The target is an LppP/LprE family lipoprotein from an unclassified Curtobacterium, possibly a single domain of that protein.

Target sequence: MPAPSGLPEARWDASHATTTIFDPCAALSSVVVPIEGATASSPYAILLFHDGRYLGTATKEQYGFFPQTSRTSDATIAVTYTYPRAGETDAAASGRSEATFTWDASAGRVVMRGDVPPQG

Starting minibinder sequence: QRKRKMKEFILNLLKQLIEIKKEPNFSKESAKEQIQFNAIILEIAKKQGIFDEKMKKIFKEFKKDLEKFLKQ

A model of the two together, with the target as the first chain:
């Protein structure tokens, strides 16, 4: 997996990966990985897996702030992103974007619904 | 049973990653990215309590091969 866009020297921090909703029996699973030396606004990768297969990151861009992930069904993971609205500090960030990622077995790929954070 | 399924999941993933390394377009950049990704997969195996001697050997050999590739 490539380094995050805009941070070509960053390294992903495997030791702090979040695996809490990873389920080998489910159609879709995720792992959240920070970069080394992460701050609140540092990018997080959401890795997606199906049946022993790595599918890539959930989005082409990686967004700052820890994404809240939850399983809503065997095939669907919901993500709540946090972002600072205009004029907000990182500590006061109140922007939220909601997305779902679903393994679509007939298409053989993940389908995203909802929104990602606005580009800054 | 869940633990056995998790082992199968990780082992199958490692097999696929080994096959990707054999592709003719596999580059030094691909190898650098793969080393980081393998560290993530290793951490999953450890956190799920399924890291054993078979996996340790596979991860060790794969890391050695990738590092050798980078030094060519």
């Amino acid at each position: 997996m490539p380094a995050p866009s805009g941070l070509p020297e960053a390294r992903w921090d495997a030791s702090h990966a979040t695996t809490t909703i990873f389920d080998p029996c489910a159609a879709l699973s995720s792992v959240v990985v920070p970069i080394e030396g992460a701050t609140a606004s540092s990018p997080y990768a959401i890795l997606l897996f199906h049946d022993g297969r790595y599918l890539g990151t959930a989005t082409k861009e990686q967004y700052g702030f820890f994404p809240q992930t939850s399983r809503t069904s065997d095939a669907t993971i919901a993500v709540t992103y946090t972002y600072p609205r205009a004029g907000e500090t990182d500590a006061a960030a109140s922007g939220r974007s909601e997305a779902t990622f679903t393994w679509d077995a007939s298409a053989g790929r993940v389908v995203m619904r909802g929104d990602v954070p606005p580009q800054g | 049973q869940r633990k056995r399924k998790m082992k199968e999941f990780i082992l199958n993933l490692l097999k696929q990653l080994i096959e990707i390394k054999k592709e003719p377009n596999f580059s030094k950049e691909s190898a650098k990215e793969q080393i980081q990704f393998n560290a993530i997969i290793l951490e999953i195996a450890k956190k799920q309590g399924i890291f054993d001697e078979k996996m340790k050997k596979i991860f060790k050999e794969f890391k050695k091969d990738l590092e050798k590739f980078l030094k060519q």

All structures described here, and all judgments of how a mutation affects binding, come from computation rather than measurement.

## Phe37 to Tyr

Consider Phe37 to Tyr, in the binder's second helix, which is predicted to worsen binding. The original ring lies against Met1, Phe49 and Tyr54 of the target, whereas the mutant cannot be placed reliably. Tyrosine adds only a hydroxyl, so this largely nonpolar site may lack either room or a hydrogen-bonding partner for it. The starting design remains the parent sequence, on which the next mutant is built.

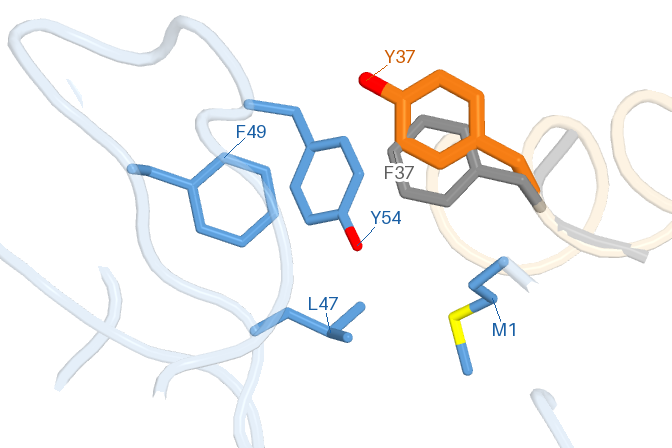
Phe37 to Tyr near target Met1, Leu47, Phe49 and Tyr54, with the old side chain gray, the new one orange and the target's residues blue. Each close-up shows one of several predicted models, with close polar atoms joined by dashes; some don't hold up in repeat predictions, and the text doesn't count them.

## Gln16 to Leu

Carrying Gln16 to Leu in its first helix, the binder is expected to interact with the target more weakly than the parent sequence does. Glutamine rests against the target's Arg53, and with leucine no dependable binding arrangement emerges. A polar amide plausibly suits the neighborhood of a charged arginine better than a branched hydrocarbon does. Gln16 stays.

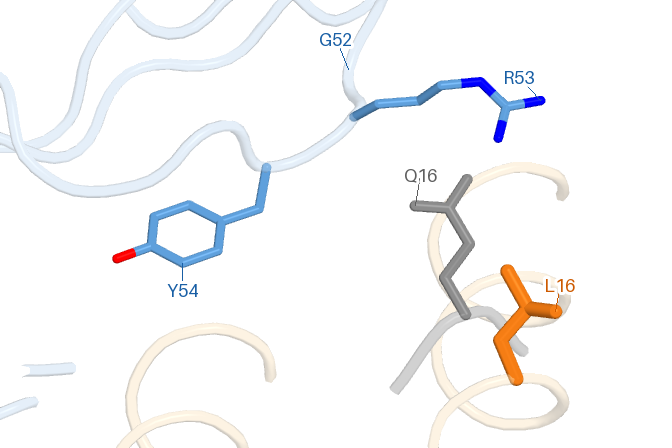
Gln16 to Leu beside target Gly52, Arg53 and Tyr54.

## Ile44 to Leu

Predicted binding under Ile44 to Leu is improved. This second-helix side chain exchanges a contact with the target's strand residue Val31 for contacts with loop residues Thr19 and Phe22. Leucine branches farther from the backbone, which probably fits this surface better and also favors a helix. Although binder Gln16 loses touch with target Arg53, and binder Glu33 with target Pro2, the mutant becomes the parent sequence.

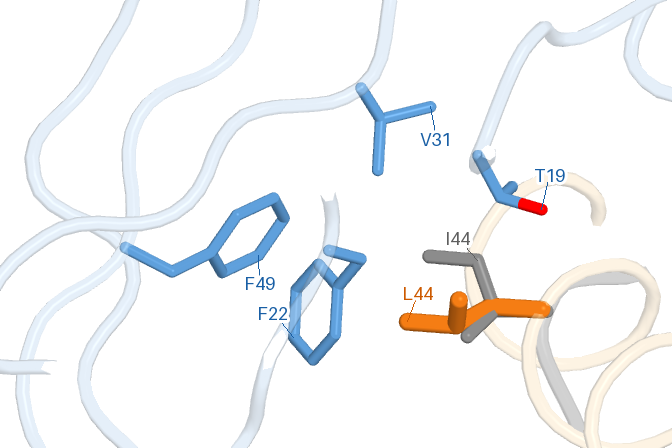
Ile44 to Leu among target Thr19, Phe22, Val31 and Phe49.

## Glu43 to Met

When Glu43 to Met is compared with the parent sequence, the predicted advantage lies heavily with the parent. The glutamate, on the second helix, leans on the target's loop at Ala14 and Ser15. The mutant gives no trustworthy complex, so no new contacts are available to explain the size of the loss. Glu43 is retained.

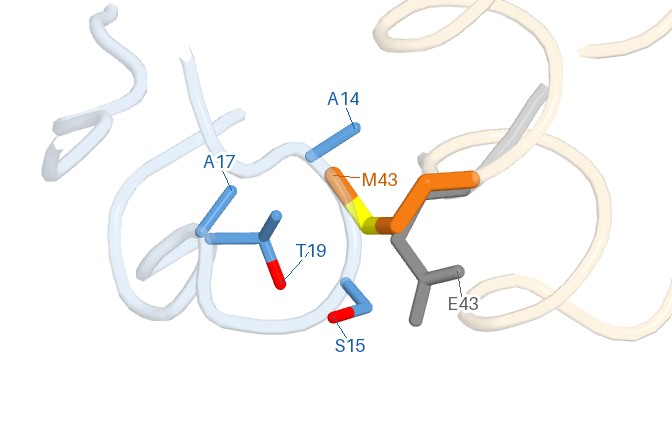
Glu43 to Met beside target Ala14, Ser15, Ala17 and Thr19.

## Phe37 to Trp

Phe37 to Trp yields a binder predicted to grip the target far less firmly than the parent sequence. Phenylalanine here meets Met1, Leu47, Phe49 and Tyr54 of the target, and with tryptophan the binder's position becomes uncertain. Together with the tyrosine result, this suggests a confined site that tolerates extra bulk poorly. The mutation is discarded.

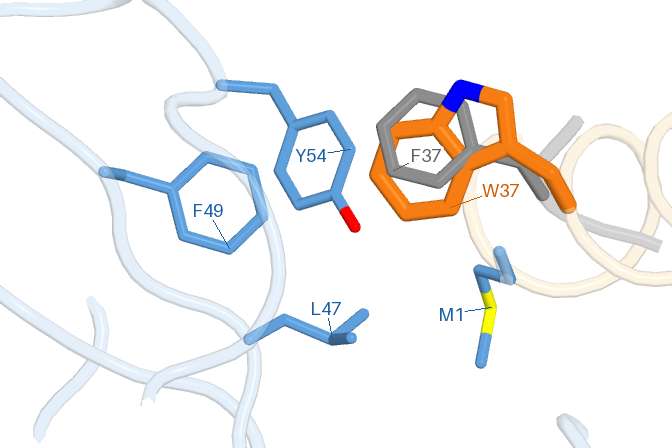
Phe37 to Trp among target Met1, Leu47, Phe49 and Tyr54.

## Ala39 to Val

Bearing the Ala39 to Val substitution, the binder is computed to bind much less strongly. The alanine only grazes the target's Ala14, and the valine mutant has no well-defined placement. So marginal a contact explains little, but valine's branching near the backbone may crowd the target's loop or unsettle the binder's second helix. Ala39 is kept.

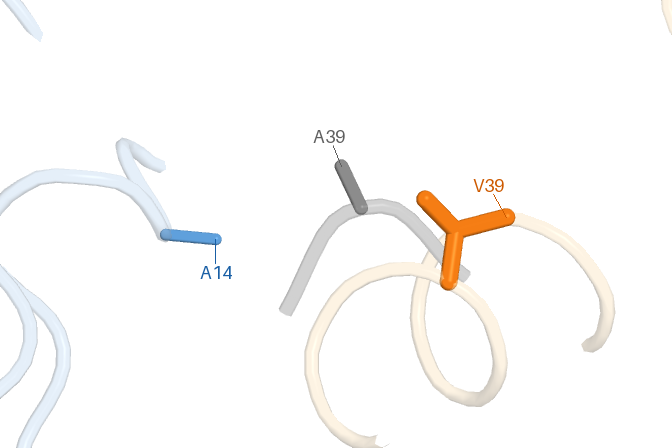
Ala39 to Val next to target Ala14.

## Gln16 to Tyr

Consider next Gln16 to Tyr, which is predicted to worsen binding severely. In the current parent sequence, the glutamine hydrogen-bonds to the backbone of the target's Gly52; the mutant yields no convincing complex. Leucine cannot make such a side-chain bond, and tyrosine holds its hydroxyl beyond a rigid ring, so both results point to a preference for a slender polar residue. The parent is unchanged.

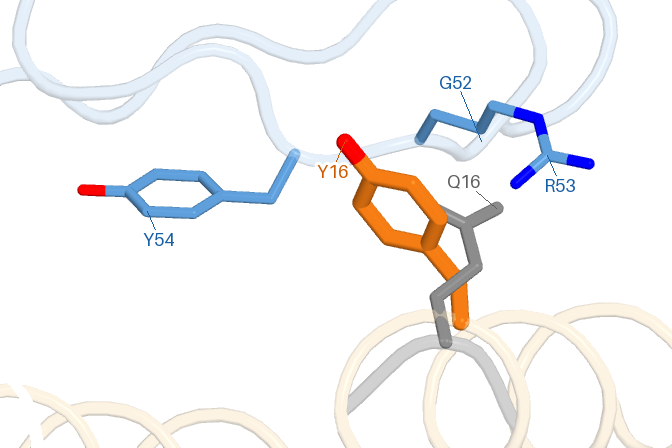
Gln16 to Tyr beside target Gly52, Arg53 and Tyr54.

## Leu13 to Val

With Leu13 to Val, the modelled interaction is weaker than that of the parent sequence. Leucine extends from the first helix to the target's Phe49, Gly52, Arg53 and Tyr54, while valine makes no persistent contact and is apparently too short. Nearby, binder Phe9 parts from target Asp51, and binder Gln16 loses its hydrogen bond to target Gly52. Leu13 remains.

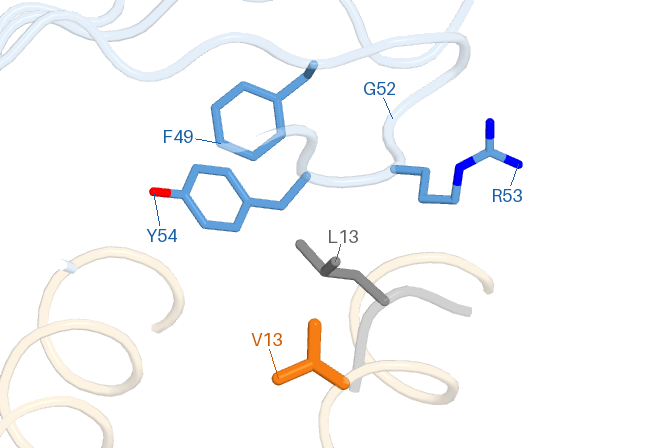
Leu13 to Val facing target Phe49, Gly52, Arg53 and Tyr54.

## Asn12 to Tyr

Binding under Asn12 to Tyr is predicted to be impaired. The first-helix asparagine just brushes the target's Gly52, and the larger ring finds no lasting partner. Binder Arg2 gains a salt bridge to target Asp23, but binder Lys5 and Phe9 leave target Pro24, and Phe9 also leaves target Asp51. The ring may disturb how this helix is seated, and it is not carried forward.

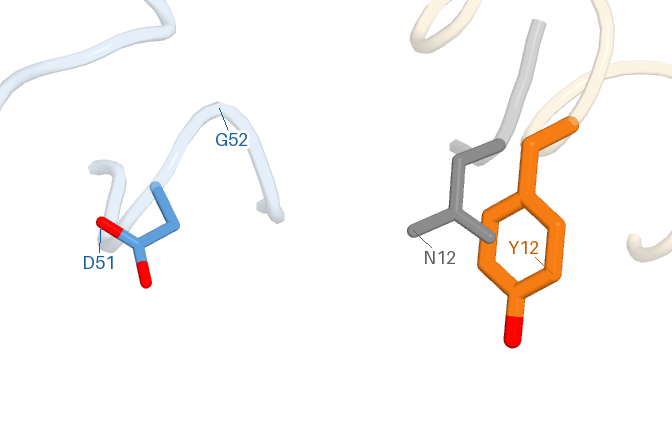
Asn12 to Tyr near target Asp51 and Gly52.

## Leu44 to Tyr

Between Leu44 to Tyr and the parent sequence, predicted binding favors the parent by a wide margin. Leucine nestles against the target's Thr19 and Phe22, whereas the tyrosine mutant settles into no credible arrangement. A long, rigid ring is probably more than this space can accommodate, and Leu44 is retained.

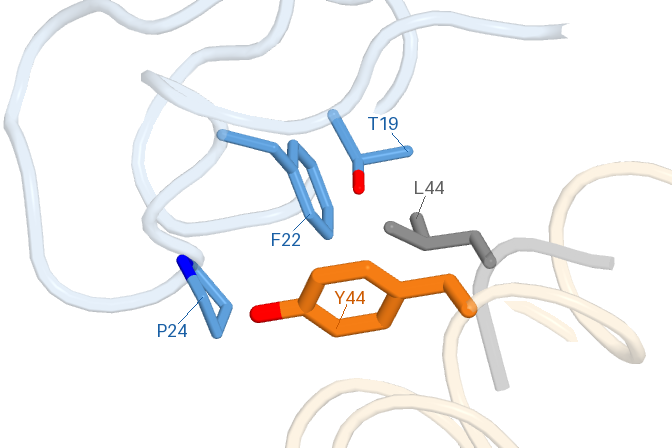
Leu44 to Tyr near target Thr19, Phe22 and Pro24.

## Met6 to Ala

Met6 to Ala yields a binder expected to hold the target more firmly than the parent sequence. Methionine, in the first helix, touches the target's Phe22 and Pro24; alanine keeps only Pro24, while binder Gln48 now reaches Phe22. Trimming a long, flexible side chain may let the helices settle more comfortably around this loop. This mutant is the new parent sequence.

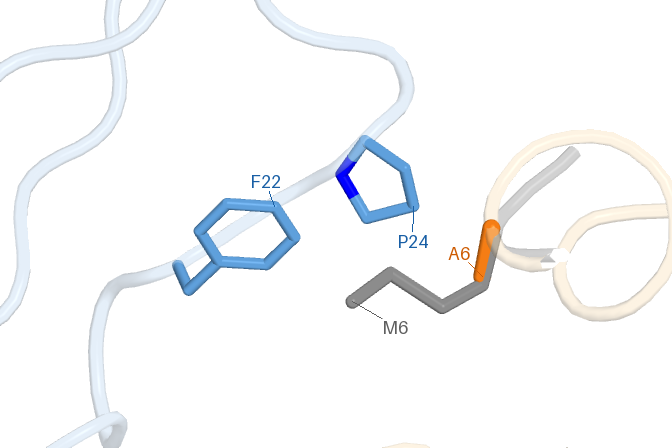
Met6 to Ala beside target Phe22 and Pro24.

## Glu43 to Val

Bearing Glu43 to Val, the binder has about the same predicted binding strength as the parent sequence. Valine keeps the contact with target Ala14 but not Ser15, while binder Ile41 and Leu44 lose contact with target Phe49 and Val31, respectively. The negative charge thus seems dispensable, and its removal alone cannot account for the methionine result. With no gain, Glu43 stays.

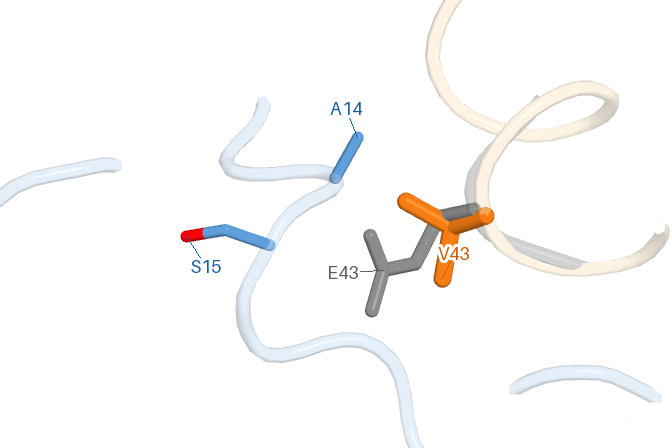
Glu43 to Val beside target Ala14 and Ser15.

## Lys47 to Phe

Consider Lys47 to Phe, on the second helix, which is predicted to weaken binding. Lysine lies against the target's Thr19 and hydrogen-bonds to the backbone of its Ala17. Phenylalanine preserves the Thr19 contact but has no side-chain donor, and binder Ile41 also comes away from target Phe49. The loop appears to need a polar partner, and the mutation is dropped.

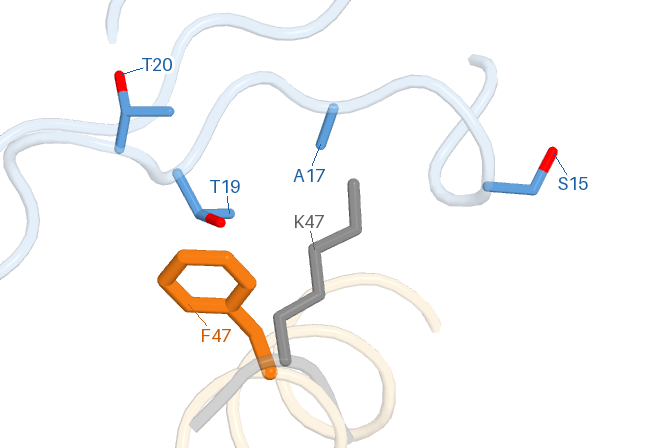
Lys47 to Phe near target Ser15, Ala17, Thr19 and Thr20.

## Lys47 to Arg

Carrying Lys47 to Arg, the binder forms a stronger predicted interaction than the parent sequence. Arginine retains lysine's contacts and adds hydrogen bonds to the target's Ser15 backbone and to Thr19, probably because its broad guanidinium group can donate in several directions. Elsewhere, binder Glu33 gains contact with target Met1, while binder Ile41 and Leu44 lose target Phe49 and Val31. Arg47 enters the parent sequence.

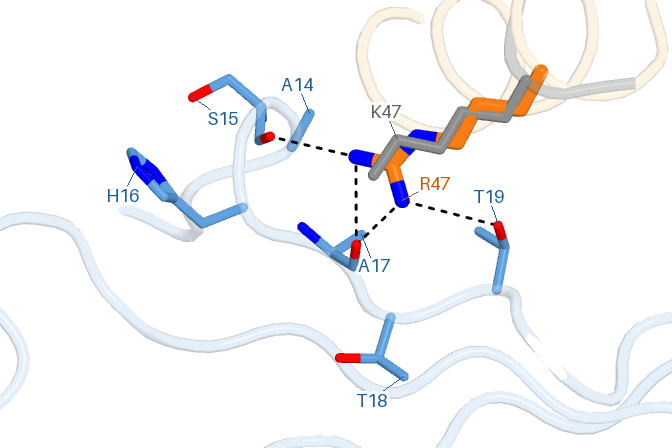
Lys47 to Arg along the target segment from Ala14 to Thr19.

## Glu43 to Tyr

Under Glu43 to Tyr, computed binding is impaired. Glutamate now only skims the target's Ala14 and Ser15, whereas tyrosine covers both, along with Ala17 and Thr19. Binder Gln16 and Leu44 also regain target Arg53 and Val31. However, binder Arg47 loses its hydrogen bonds to target Ser15, Ala17 and Thr19. Long, largely nonpolar side chains here, perhaps including methionine, may compete with position 47 for the loop. Glu43 is kept.

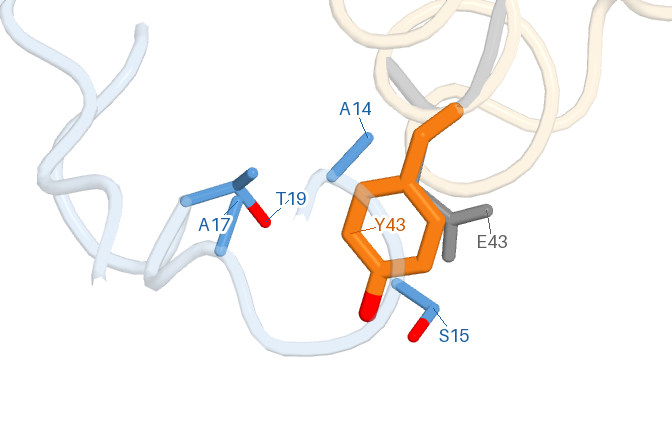
Glu43 to Tyr against target Ala14, Ser15, Ala17 and Thr19.

## Leu44 to Met

Comparing Leu44 to Met with the parent sequence, the predicted advantage goes to the parent. Methionine keeps the target's Phe22 and reaches Val31 and Phe49, but gives up Thr19. Isoleucine also lacks that contact, so leucine's particular shape may matter more than overall reach, and methionine's flexibility could add a cost. Leu44 remains.

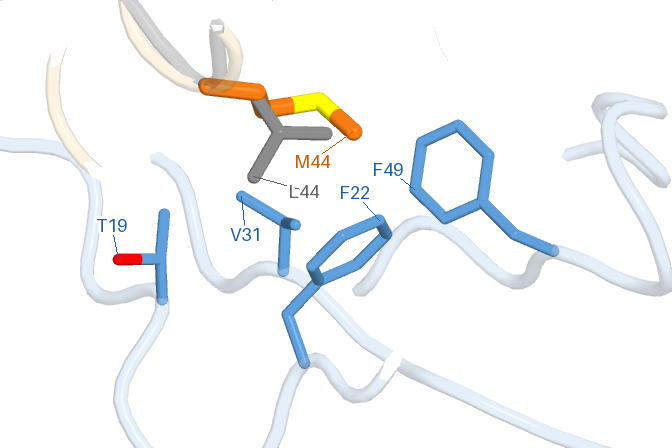
Leu44 to Met among target Thr19, Phe22, Val31 and Phe49.

## Phe37 to Leu

Phe37 to Leu gives a binder modelled to grip the target more firmly than the parent sequence. Leucine keeps the target's Met1 and Tyr54 while relinquishing Leu47 and Phe49. Binder Gln16 and Leu44 recover target Arg53 and Val31, although binder Arg47 loses its hydrogen bond to target Thr19. Since both larger rings fare worse than phenylalanine, relief of crowding is a reasonable explanation. The parent sequence takes on Leu37.

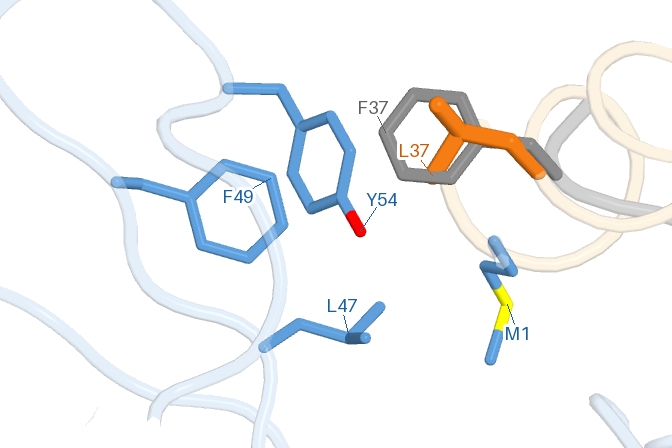
Phe37 to Leu among target Met1, Leu47, Phe49 and Tyr54.

## Glu33 to Trp

Bearing the Glu33 to Trp substitution in its second helix, the binder is predicted to bind more strongly. Glutamate touches only the target's Met1. Tryptophan spreads across Met1, Pro2, Ala3, Pro4, Trp12, Leu47 and Tyr54, and hydrogen-bonds to the Pro2 backbone, so the indole seems to supply both the breadth and the donor that this largely nonpolar patch can use.

Binder Leu17 and Ile20 now meet target Met1, and binder Ser30 hydrogen-bonds to its backbone, while binder Ile40 and Glu43 lose target Met1 and Ala14, respectively. The mutation is adopted.

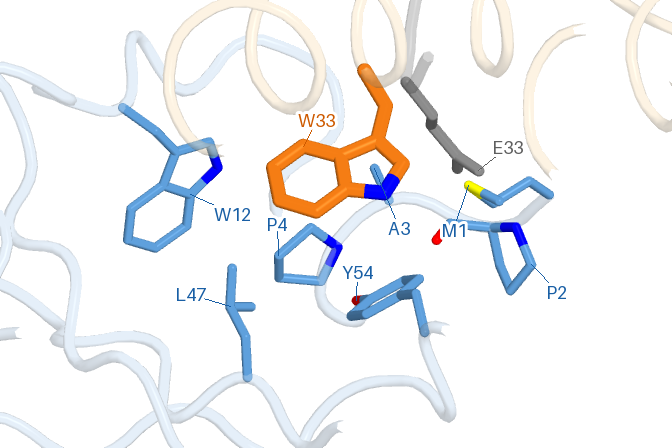
Glu33 to Trp among target Met1, Pro2, Ala3, Pro4, Trp12, Leu47 and Tyr54.

## The resulting design and the target's preferences

The best design combines Met6 to Ala, Glu33 to Trp, Phe37 to Leu, Ile44 to Leu and Lys47 to Arg. Its interface is modelled with confidence, and its predicted binding is far better than that of the starting design.

Final sequence: QRKRKAKEFILNLLKQLIEIKKEPNFSKESAKWQIQLNAIILELAKRQGIFDEKMKKIFKEFKKDLEKFLKQ

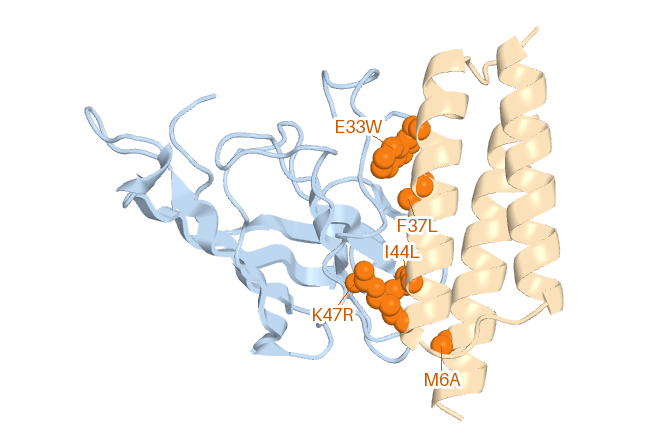
The whole final complex, with the target pale blue, the binder pale orange and side chains that differ from the start shown as orange spheres.

The predictions favor a hydrophobic center with carefully sized side chains. On the binder, Phe9 and Leu13 cover the target around Phe49 and Gly52, and Ile40 meets target Ala14, Val33 and Leu47, although Phe9 and Ile40 are untested by mutation. Tryptophan is preferred at binder position 33, against the N-terminal residues of the target sequence, but the smaller leucine suits positions 37 and 44, and alanine suits positions 6 and 39.

Around this center, the predictions favor flexible hydrogen-bonding residues: binder Gln16 beside target Gly52 to Tyr54, and binder Arg47 along the loop from Ser15 to Thr19. In the final model, binder Gln36 also bonds to the target's backbone, and binder Arg2 and Lys5 pair with target Asp23 and Asp51.

The predictions discourage shortening Leu13, replacing Gln16 or the basic residue at 47 with a hydrophobe, and placing large rings at binder positions 12, 37 or 44. Position 43 accepts glutamate or valine but disfavors methionine and tyrosine, and added contact there appears not to be worth the loss of Arg47's hydrogen bonds.